# Mutating a Nanobody Against a Salinibacter PAS Domain-Containing Protein

Target, a PAS domain-containing protein from Salinibacter: MSTQSVPVVFRPDRGSASETKESPHTPMLYLDRSGTIQRANESARRALEYGINDTLEPCFFSHVHGRNLHRVMRDLAHMVSHRTQRTRWLLRLRTGNGRWRWYRAMARNHLDRANARIRVQLRPL

Starting nanobody, numbered sequentially along the chain: QLQLVETGGGLVKPGGSLRLSCVVSGFNFITIFSAWVRQAPGKELEWVSSISEEDGSIYYEDSVKGRFTISTDNAKNTLYLQMSSLKPEDTAVYYCARLLRRAGSPGGPKLHWGQGTQVTVSS

Every structure and binding outcome here is a computed prediction, not a measurement.

## 1. F33V/Y59H

Q: What happens when two binder aromatics shrink, through F33V in CDR1 and Y59H in CDR2?

A: Predicted binding is essentially unchanged, so the starting design remains the incumbent, the best so far. V33 still meets target L69 and M73 but loses H70. Binder H59 keeps target H70 while giving up the tyrosine's packing and hydrogen bond with R74. The nanobody repositions, and new contacts with target S34 and A77 may offset the losses.

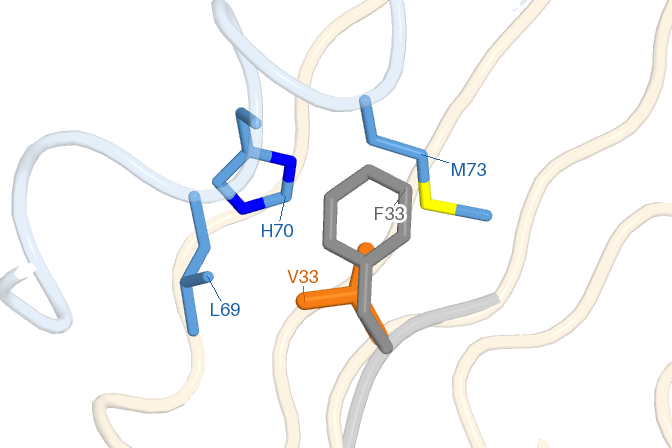
F33V beside target L69, H70 and M73 (blue), with the old side chain gray, the new one orange and the old binder overlaid on the new pose. In every panel, a dashed line is a polar contact in that particular model; the text follows the consensus of the predictions, so the two can differ.

## 2. S50Y/E53G

Q: Suppose CDR2 gains a ring and loses a charge, through S50Y/E53G?

A: Predicted binding is greatly improved, and this candidate becomes the incumbent. Binder S50 offered only a hydrogen bond to target H70. Y50 also makes one, bonds to the backbone of H70 and R74, and lies against H70, M73 and R74 on the target helix. As the nanobody resettles, its framework residues E44, L45 and W47 engage target R33. Position 53 has no lasting contact before or after, so the tyrosine's reach is the likelier explanation, though neither mutation is tested alone.

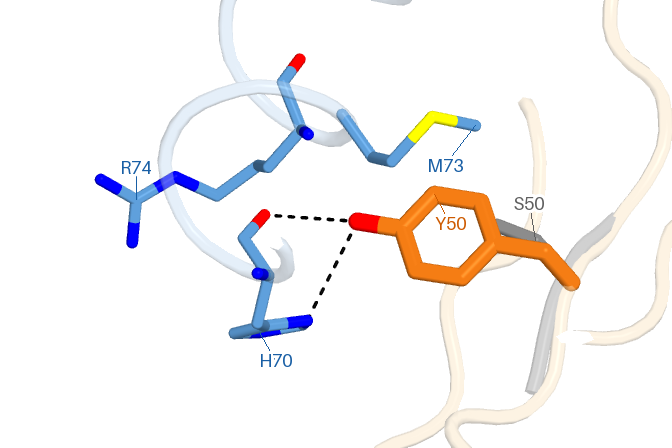
S50Y with target H70, M73 and R74, the old binder overlaid on the new pose.

## 3. R102F/L111W

Q: How does CDR3 take the added aromatics of R102F/L111W?

A: The pair is strongly disfavored by the calculation. In the incumbent, R102 has no stable partner and L111 rests against target C59. Tryptophan may be too bulky there, or losing arginine may alter the binder's loop, but the candidate cannot be placed reliably enough to tell.

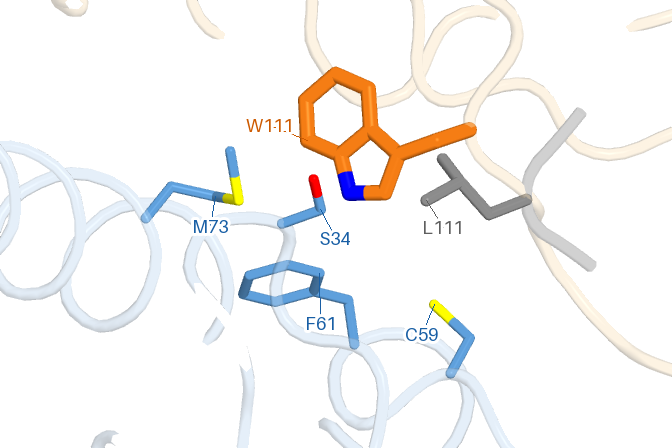
L111W with target S34, C59, F61 and M73.

## 4. I32Y/Y50S/S105T

Q: What if CDR1 gains a tyrosine, CDR2 loses one and CDR3 adds a methyl group, in I32Y/Y50S/S105T?

A: The modelled interface deteriorates sharply. Binder S50 only grazes target H70, where Y50 both packed and hydrogen-bonded, and framework contacts with target R33 and S34 are lost as the nanobody moves. Binder I32 brushed target L69, but neither Y32 nor T105 finds a steady partner. Losing the ring at 50 is plausibly the main cost.

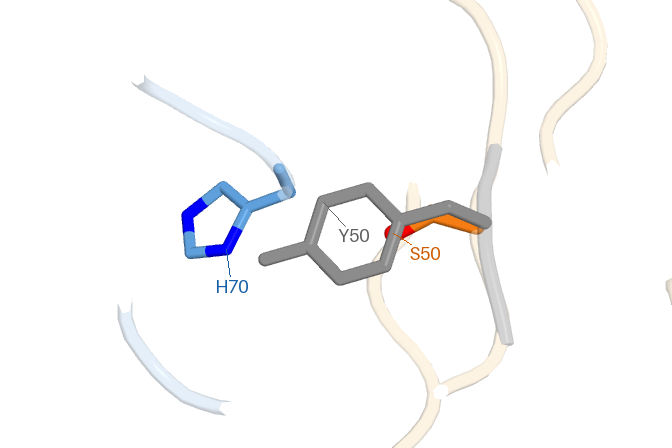
Y50S with target H70, the old binder overlaid on the new pose.

## 5. F33T/G108Y

Q: What comes of removing a ring from CDR1 and adding one to CDR3, with F33T/G108Y?

A: Predicted binding is much reduced, and no dependable complex emerges. The incumbent's F33 sits against target F61, L69 and M73, a hydrophobic patch that small, polar threonine would probably cover poorly. Binder G108 only skims target R94, though its flexibility could matter to the loop.

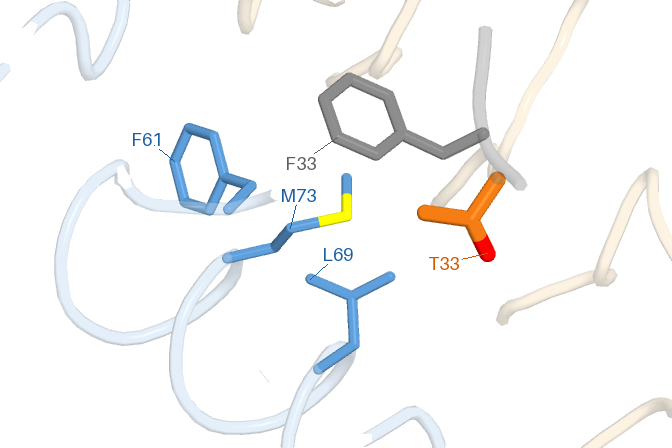
F33T with target F61, L69 and M73.

## 6. I32Q/L100I/S105V

Q: How does I32Q/L100I/S105V fare, with an amide in CDR1 and two beta-branched residues in CDR3?

A: It is predicted to be beneficial, and all three mutations pass into the incumbent. Binder Q32 lightly touches target G66 as well as L69, which I32 already brushed. Positions 100 and 105 remain without steady contacts. Elsewhere, binder Y59 gains a hydrogen bond to target R83. The effect may be indirect, since the mutated residues' own contacts do little to explain it.

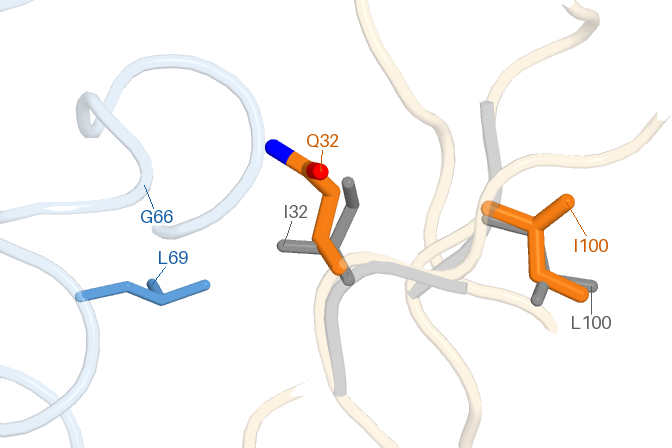
I32Q and L100I, shown with target G66 and L69.

## 7. Q32Y/S57N/I58L

Q: Where does Q32Y/S57N/I58L lead, enlarging one CDR1 residue and altering two CDR2 neighbors?

A: Predicted binding is reduced by a wide margin. Binder Y32 makes fuller contact with target L69 than glutamine did, but N57 and L58 lose target H70, which S57 leaned on and I58 grazed. The nanobody also moves, parting its F33 from target F61. The local gain appears too small to repay these losses.

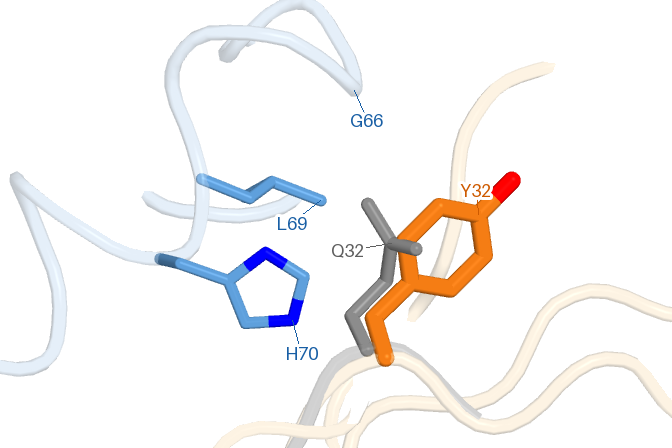
Q32Y with target G66, L69 and H70, the old binder overlaid on the new pose.

## 8. F33Y/G108E

Q: What follows when F33Y/G108E adds a hydroxyl to CDR1 and a negative charge to CDR3?

A: The combination is predicted to be highly deleterious. Glutamate at binder 108 might in principle pair with nearby target R94, but there is no trustworthy arrangement to support that. The hydroxyl may suit F33's hydrophobic surroundings poorly, and replacing glycine may strain CDR3.

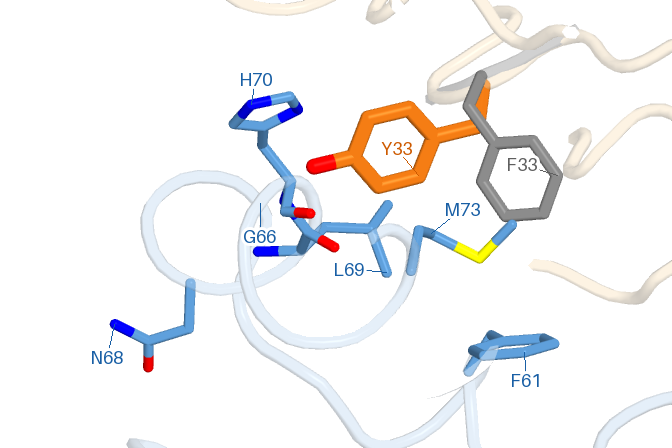
F33Y overlaid on the earlier pose, with target F61, G66, N68, L69, H70 and M73.

## 9. Y50E/E54H/K110R

Q: Suppose CDR2's charges are rearranged and a CDR3 lysine becomes arginine, in Y50E/E54H/K110R?

A: The calculation heavily disfavors this candidate and finds no convincing placement for it. In the incumbent, E54 touches target G66 and K110 forms a salt bridge with target E57. Arginine preserves that positive charge, whereas glutamate at 50, even near target R74, seems unlikely to replace a ring's broad contact with the helix.

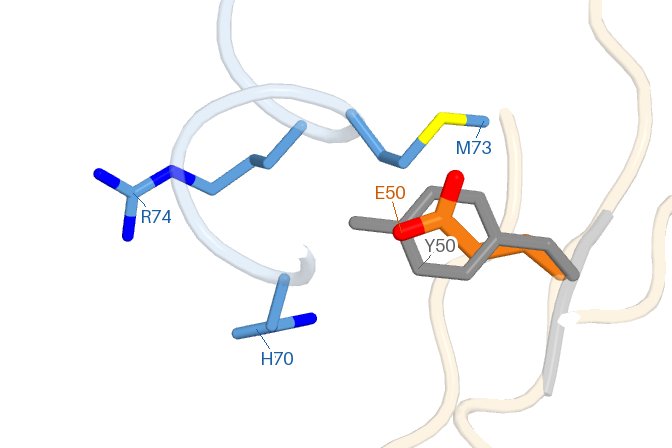
Y50E overlaid on the earlier pose, with target H70, M73 and R74.

## 10. F33Y/Y59S

Q: What does F33Y/Y59S do, pairing the CDR1 hydroxyl with a smaller CDR2 residue?

A: Predicted binding is severely reduced, leaving the bound geometry uncertain. Binder Y59 lies along target R74, A77 and H78 and hydrogen-bonds to R83. Serine is probably too short to span these, although the change at binder 33 may share the blame.

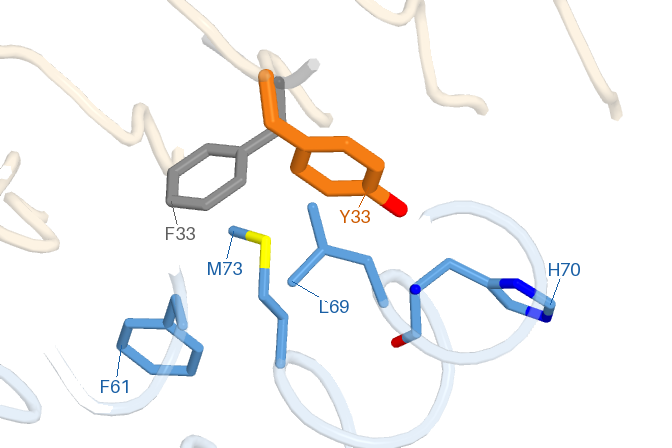
F33Y with target F61, L69, H70 and M73.

## 11. F33W/G108P

Q: How about a larger ring in CDR1 and a stiffer CDR3, through F33W/G108P?

A: These mutations are predicted to be strongly deleterious, with no reliable docking. Tryptophan is hydrophobic but may not fit where phenylalanine meets target F61, L69 and M73. Proline, meanwhile, forbids many backbone shapes that glycine allows. Either could be responsible.

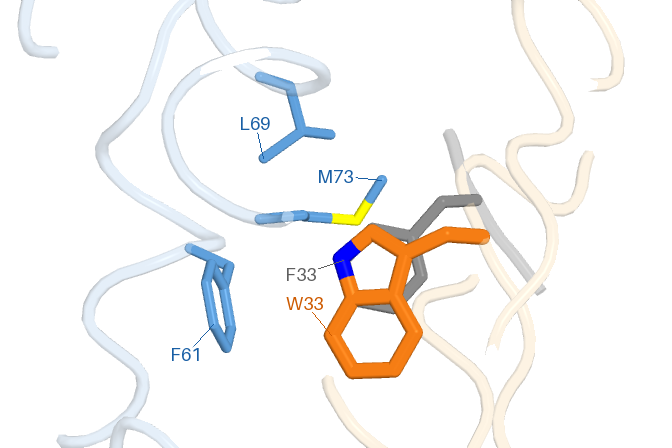
F33W with target F61, L69 and M73.

## 12. F33H/K110H/L111I

Q: What results from F33H/K110H/L111I, which puts histidines in CDR1 and CDR3 and swaps a leucine for its isomer?

A: A large reduction in predicted binding results, and the new contacts cannot be read with confidence. Histidine is more polar than binder F33 and, being mostly uncharged, an unlikely substitute for K110 opposite target E57. Isoleucine also changes the shape presented to target C59.

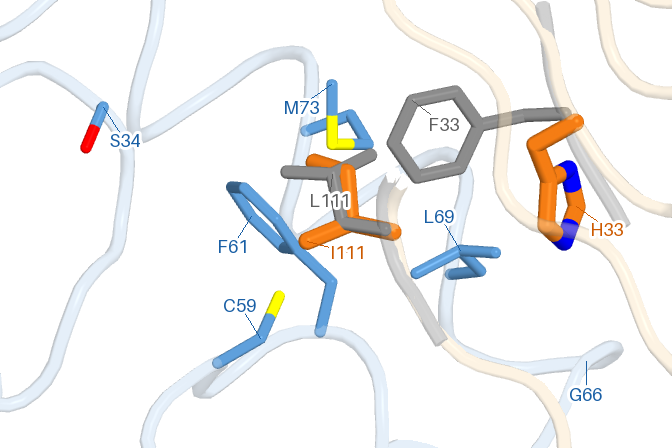
L111I and F33H overlaid on the earlier pose, with target S34, C59, F61, G66, L69 and M73.

## 13. Q32L/Y50S/I100P

Q: What is the effect of Q32L/Y50S/I100P, one mutation in each CDR?

A: The modelled interface deteriorates greatly. Binder L32 settles against target L69, and P100, like I100, has no steady contact. S50 retains a hydrogen bond to target H70 but lacks the tyrosine's packing and backbone bonds. The reoriented nanobody picks up other contacts with target H70 and R74 while shedding some with F61 and R33, apparently a poor exchange.

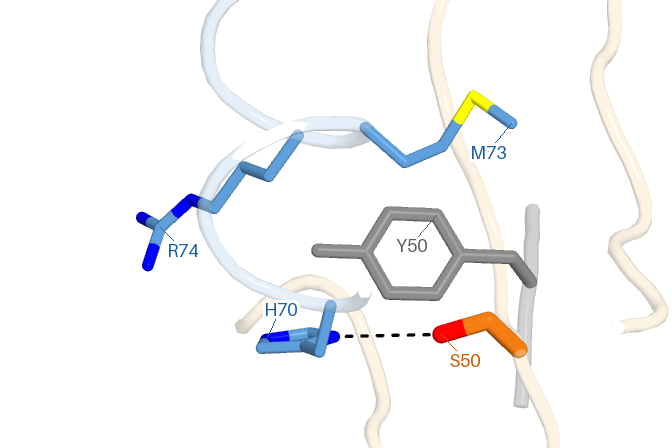
Y50S with target H70, M73 and R74.

## 14. S57T/L111T

Q: How do threonines in CDR2 and CDR3 perform, in S57T/L111T?

A: They are strongly disfavored by the calculation. Both binder positions keep their target partners, H70 for 57 and C59 for 111. However, binder Y50 loses its hydrogen bonds to target H70, and Y59 its bond to target R83. This suggests that modest changes in shape can disturb polar contacts elsewhere.

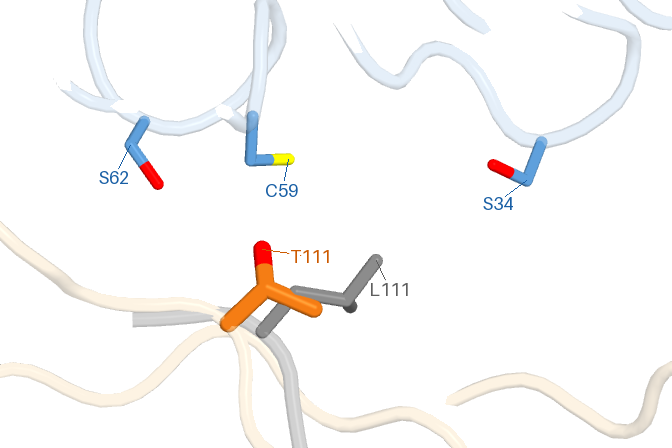
L111T with target S34, C59 and S62.

## 15. Q32L/Y50S

Q: What does Q32L/Y50S do without the CDR3 proline?

A: Predicted binding is again far below the incumbent's, so the drop does not require proline. Binder S50 keeps only a hydrogen bond to target H70, and L32 has no lasting partner. The nanobody shifts, breaking its E44 salt bridge to target R33 and its F33 contact with target F61. Y50 may help set the whole orientation.

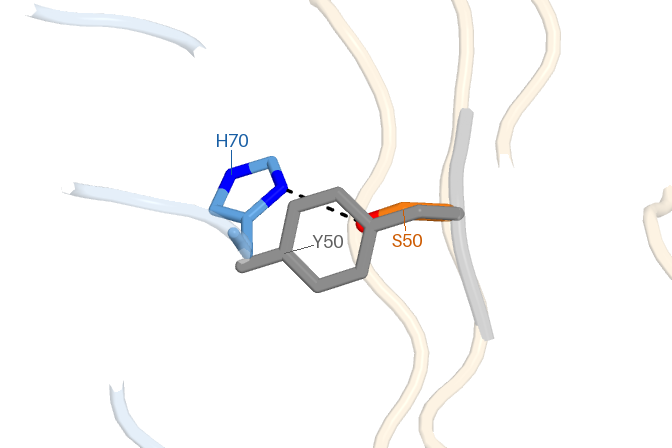
Y50S with target H70, the old binder overlaid on the new pose.

## 16. F33Y/K110L

Q: What if the CDR1 hydroxyl accompanies removal of a CDR3 charge, in F33Y/K110L?

A: The modelled interface deteriorates markedly. Binder Y33 keeps target L69 and M73 but trades F61 for H70, while binder Y50 loses a hydrogen bond to that histidine. Leucine at 110 cannot form the lysine's salt bridge and merely brushes target E57 and S62. Both mutations plausibly contribute.

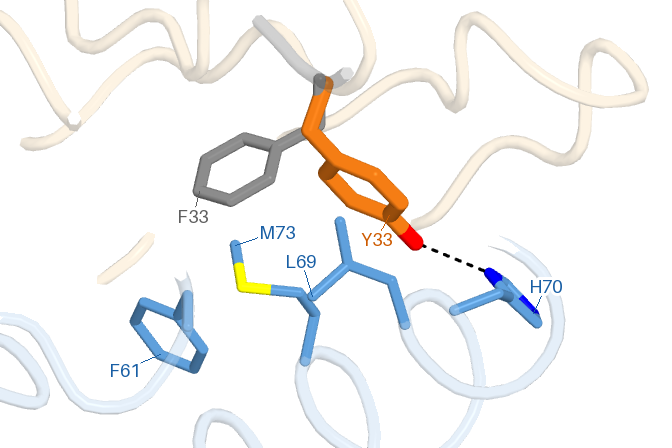
F33Y with target F61, L69, H70 and M73.

## 17. F33G/S57F/Y59F

Q: Suppose phenylalanine leaves CDR1 and appears twice in CDR2, through F33G/S57F/Y59F?

A: This is predicted to be very deleterious. All three binder positions touched the target before, and none does so steadily now. In the altered orientation, binder Y50 also loses its hydrogen bonds to target H70 and R74. Glycine presumably leaves the hydrophobic patch uncovered, and the new rings supply nothing in return.

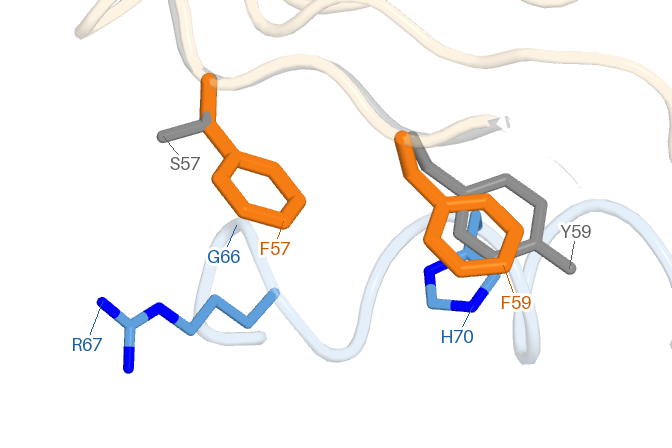
Y59F and S57F with target G66, R67 and H70, the old binder overlaid on the new pose.

## 18. Y50H/Y59Q/P109T

Q: What happens when polar residues replace two CDR2 tyrosines and a CDR3 proline, in Y50H/Y59Q/P109T?

A: Predicted binding is steeply reduced, with no credible bound arrangement. Histidine and glutamine can hydrogen-bond, but probably cover less of the target helix from H70 to H78. Binder P109 bonds to target S62 through its backbone, which threonine might hold less firmly in place.

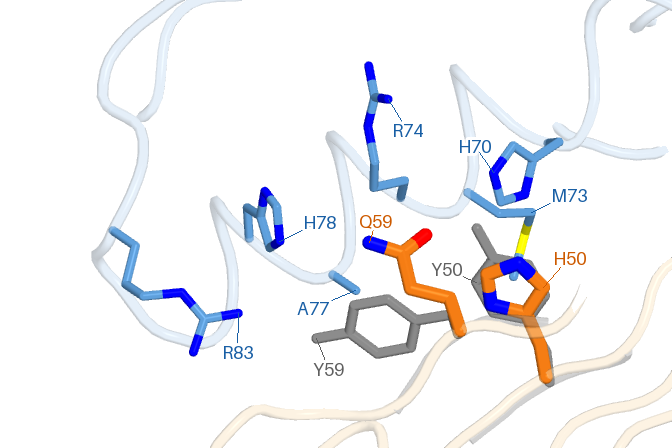
Y50H and Y59Q overlaid on the earlier pose, with target H70, M73, R74, A77, H78 and R83.

## What the predictions favor

The best design is candidate 6, carrying I32Q/S50Y/E53G/L100I/S105V. Its predicted binding is greatly improved over the start, with moderate confidence in the modelled interface.

Final sequence: QLQLVETGGGLVKPGGSLRLSCVVSGFNFITQFSAWVRQAPGKELEWVSYISGEDGSIYYEDSVKGRFTISTDNAKNTLYLQMSSLKPEDTAVYYCARLIRRAGVPGGPKLHWGQGTQVTVSS

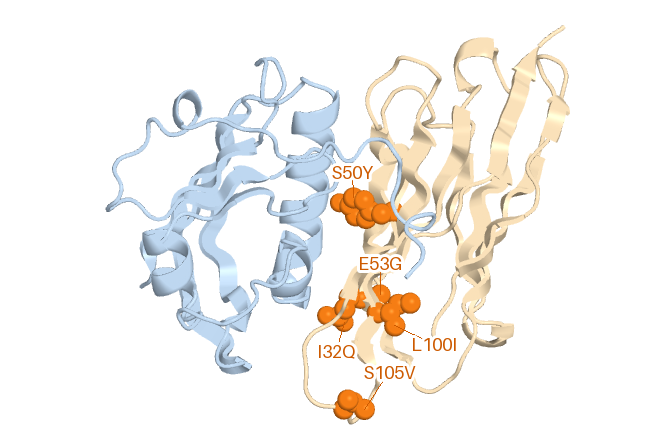
The final complex, with the target pale blue, the binder pale orange and side chains that differ from the start as orange spheres.

The predictions favor aromatic side chains along the target's helical face. Tyrosine at binder 50 combines packing and hydrogen bonding around target H70, M73 and R74. Phenylalanine at 33 covers target F61, L69 and M73, and tyrosine at 59 extends across target R74, A77 and H78 to R83. Binder W47 adds hydrophobic contact from the framework.

Around this core, the favored design has complementary charges: binder K110 with target E57, binder E44 with target R33, and binder E61 and D62 with target R83.

Once Y50 is present, the calculation disfavors every candidate that replaces it, F33 or Y59, even with another aromatic, although F33V/Y59H is roughly neutral in the starting design. Combinations altering binder S57 or G108 through L111 are likewise disfavored. Because mutations always come in groups, these preferences are inferences, but they point toward keeping the aromatic core and its surrounding salt bridges intact.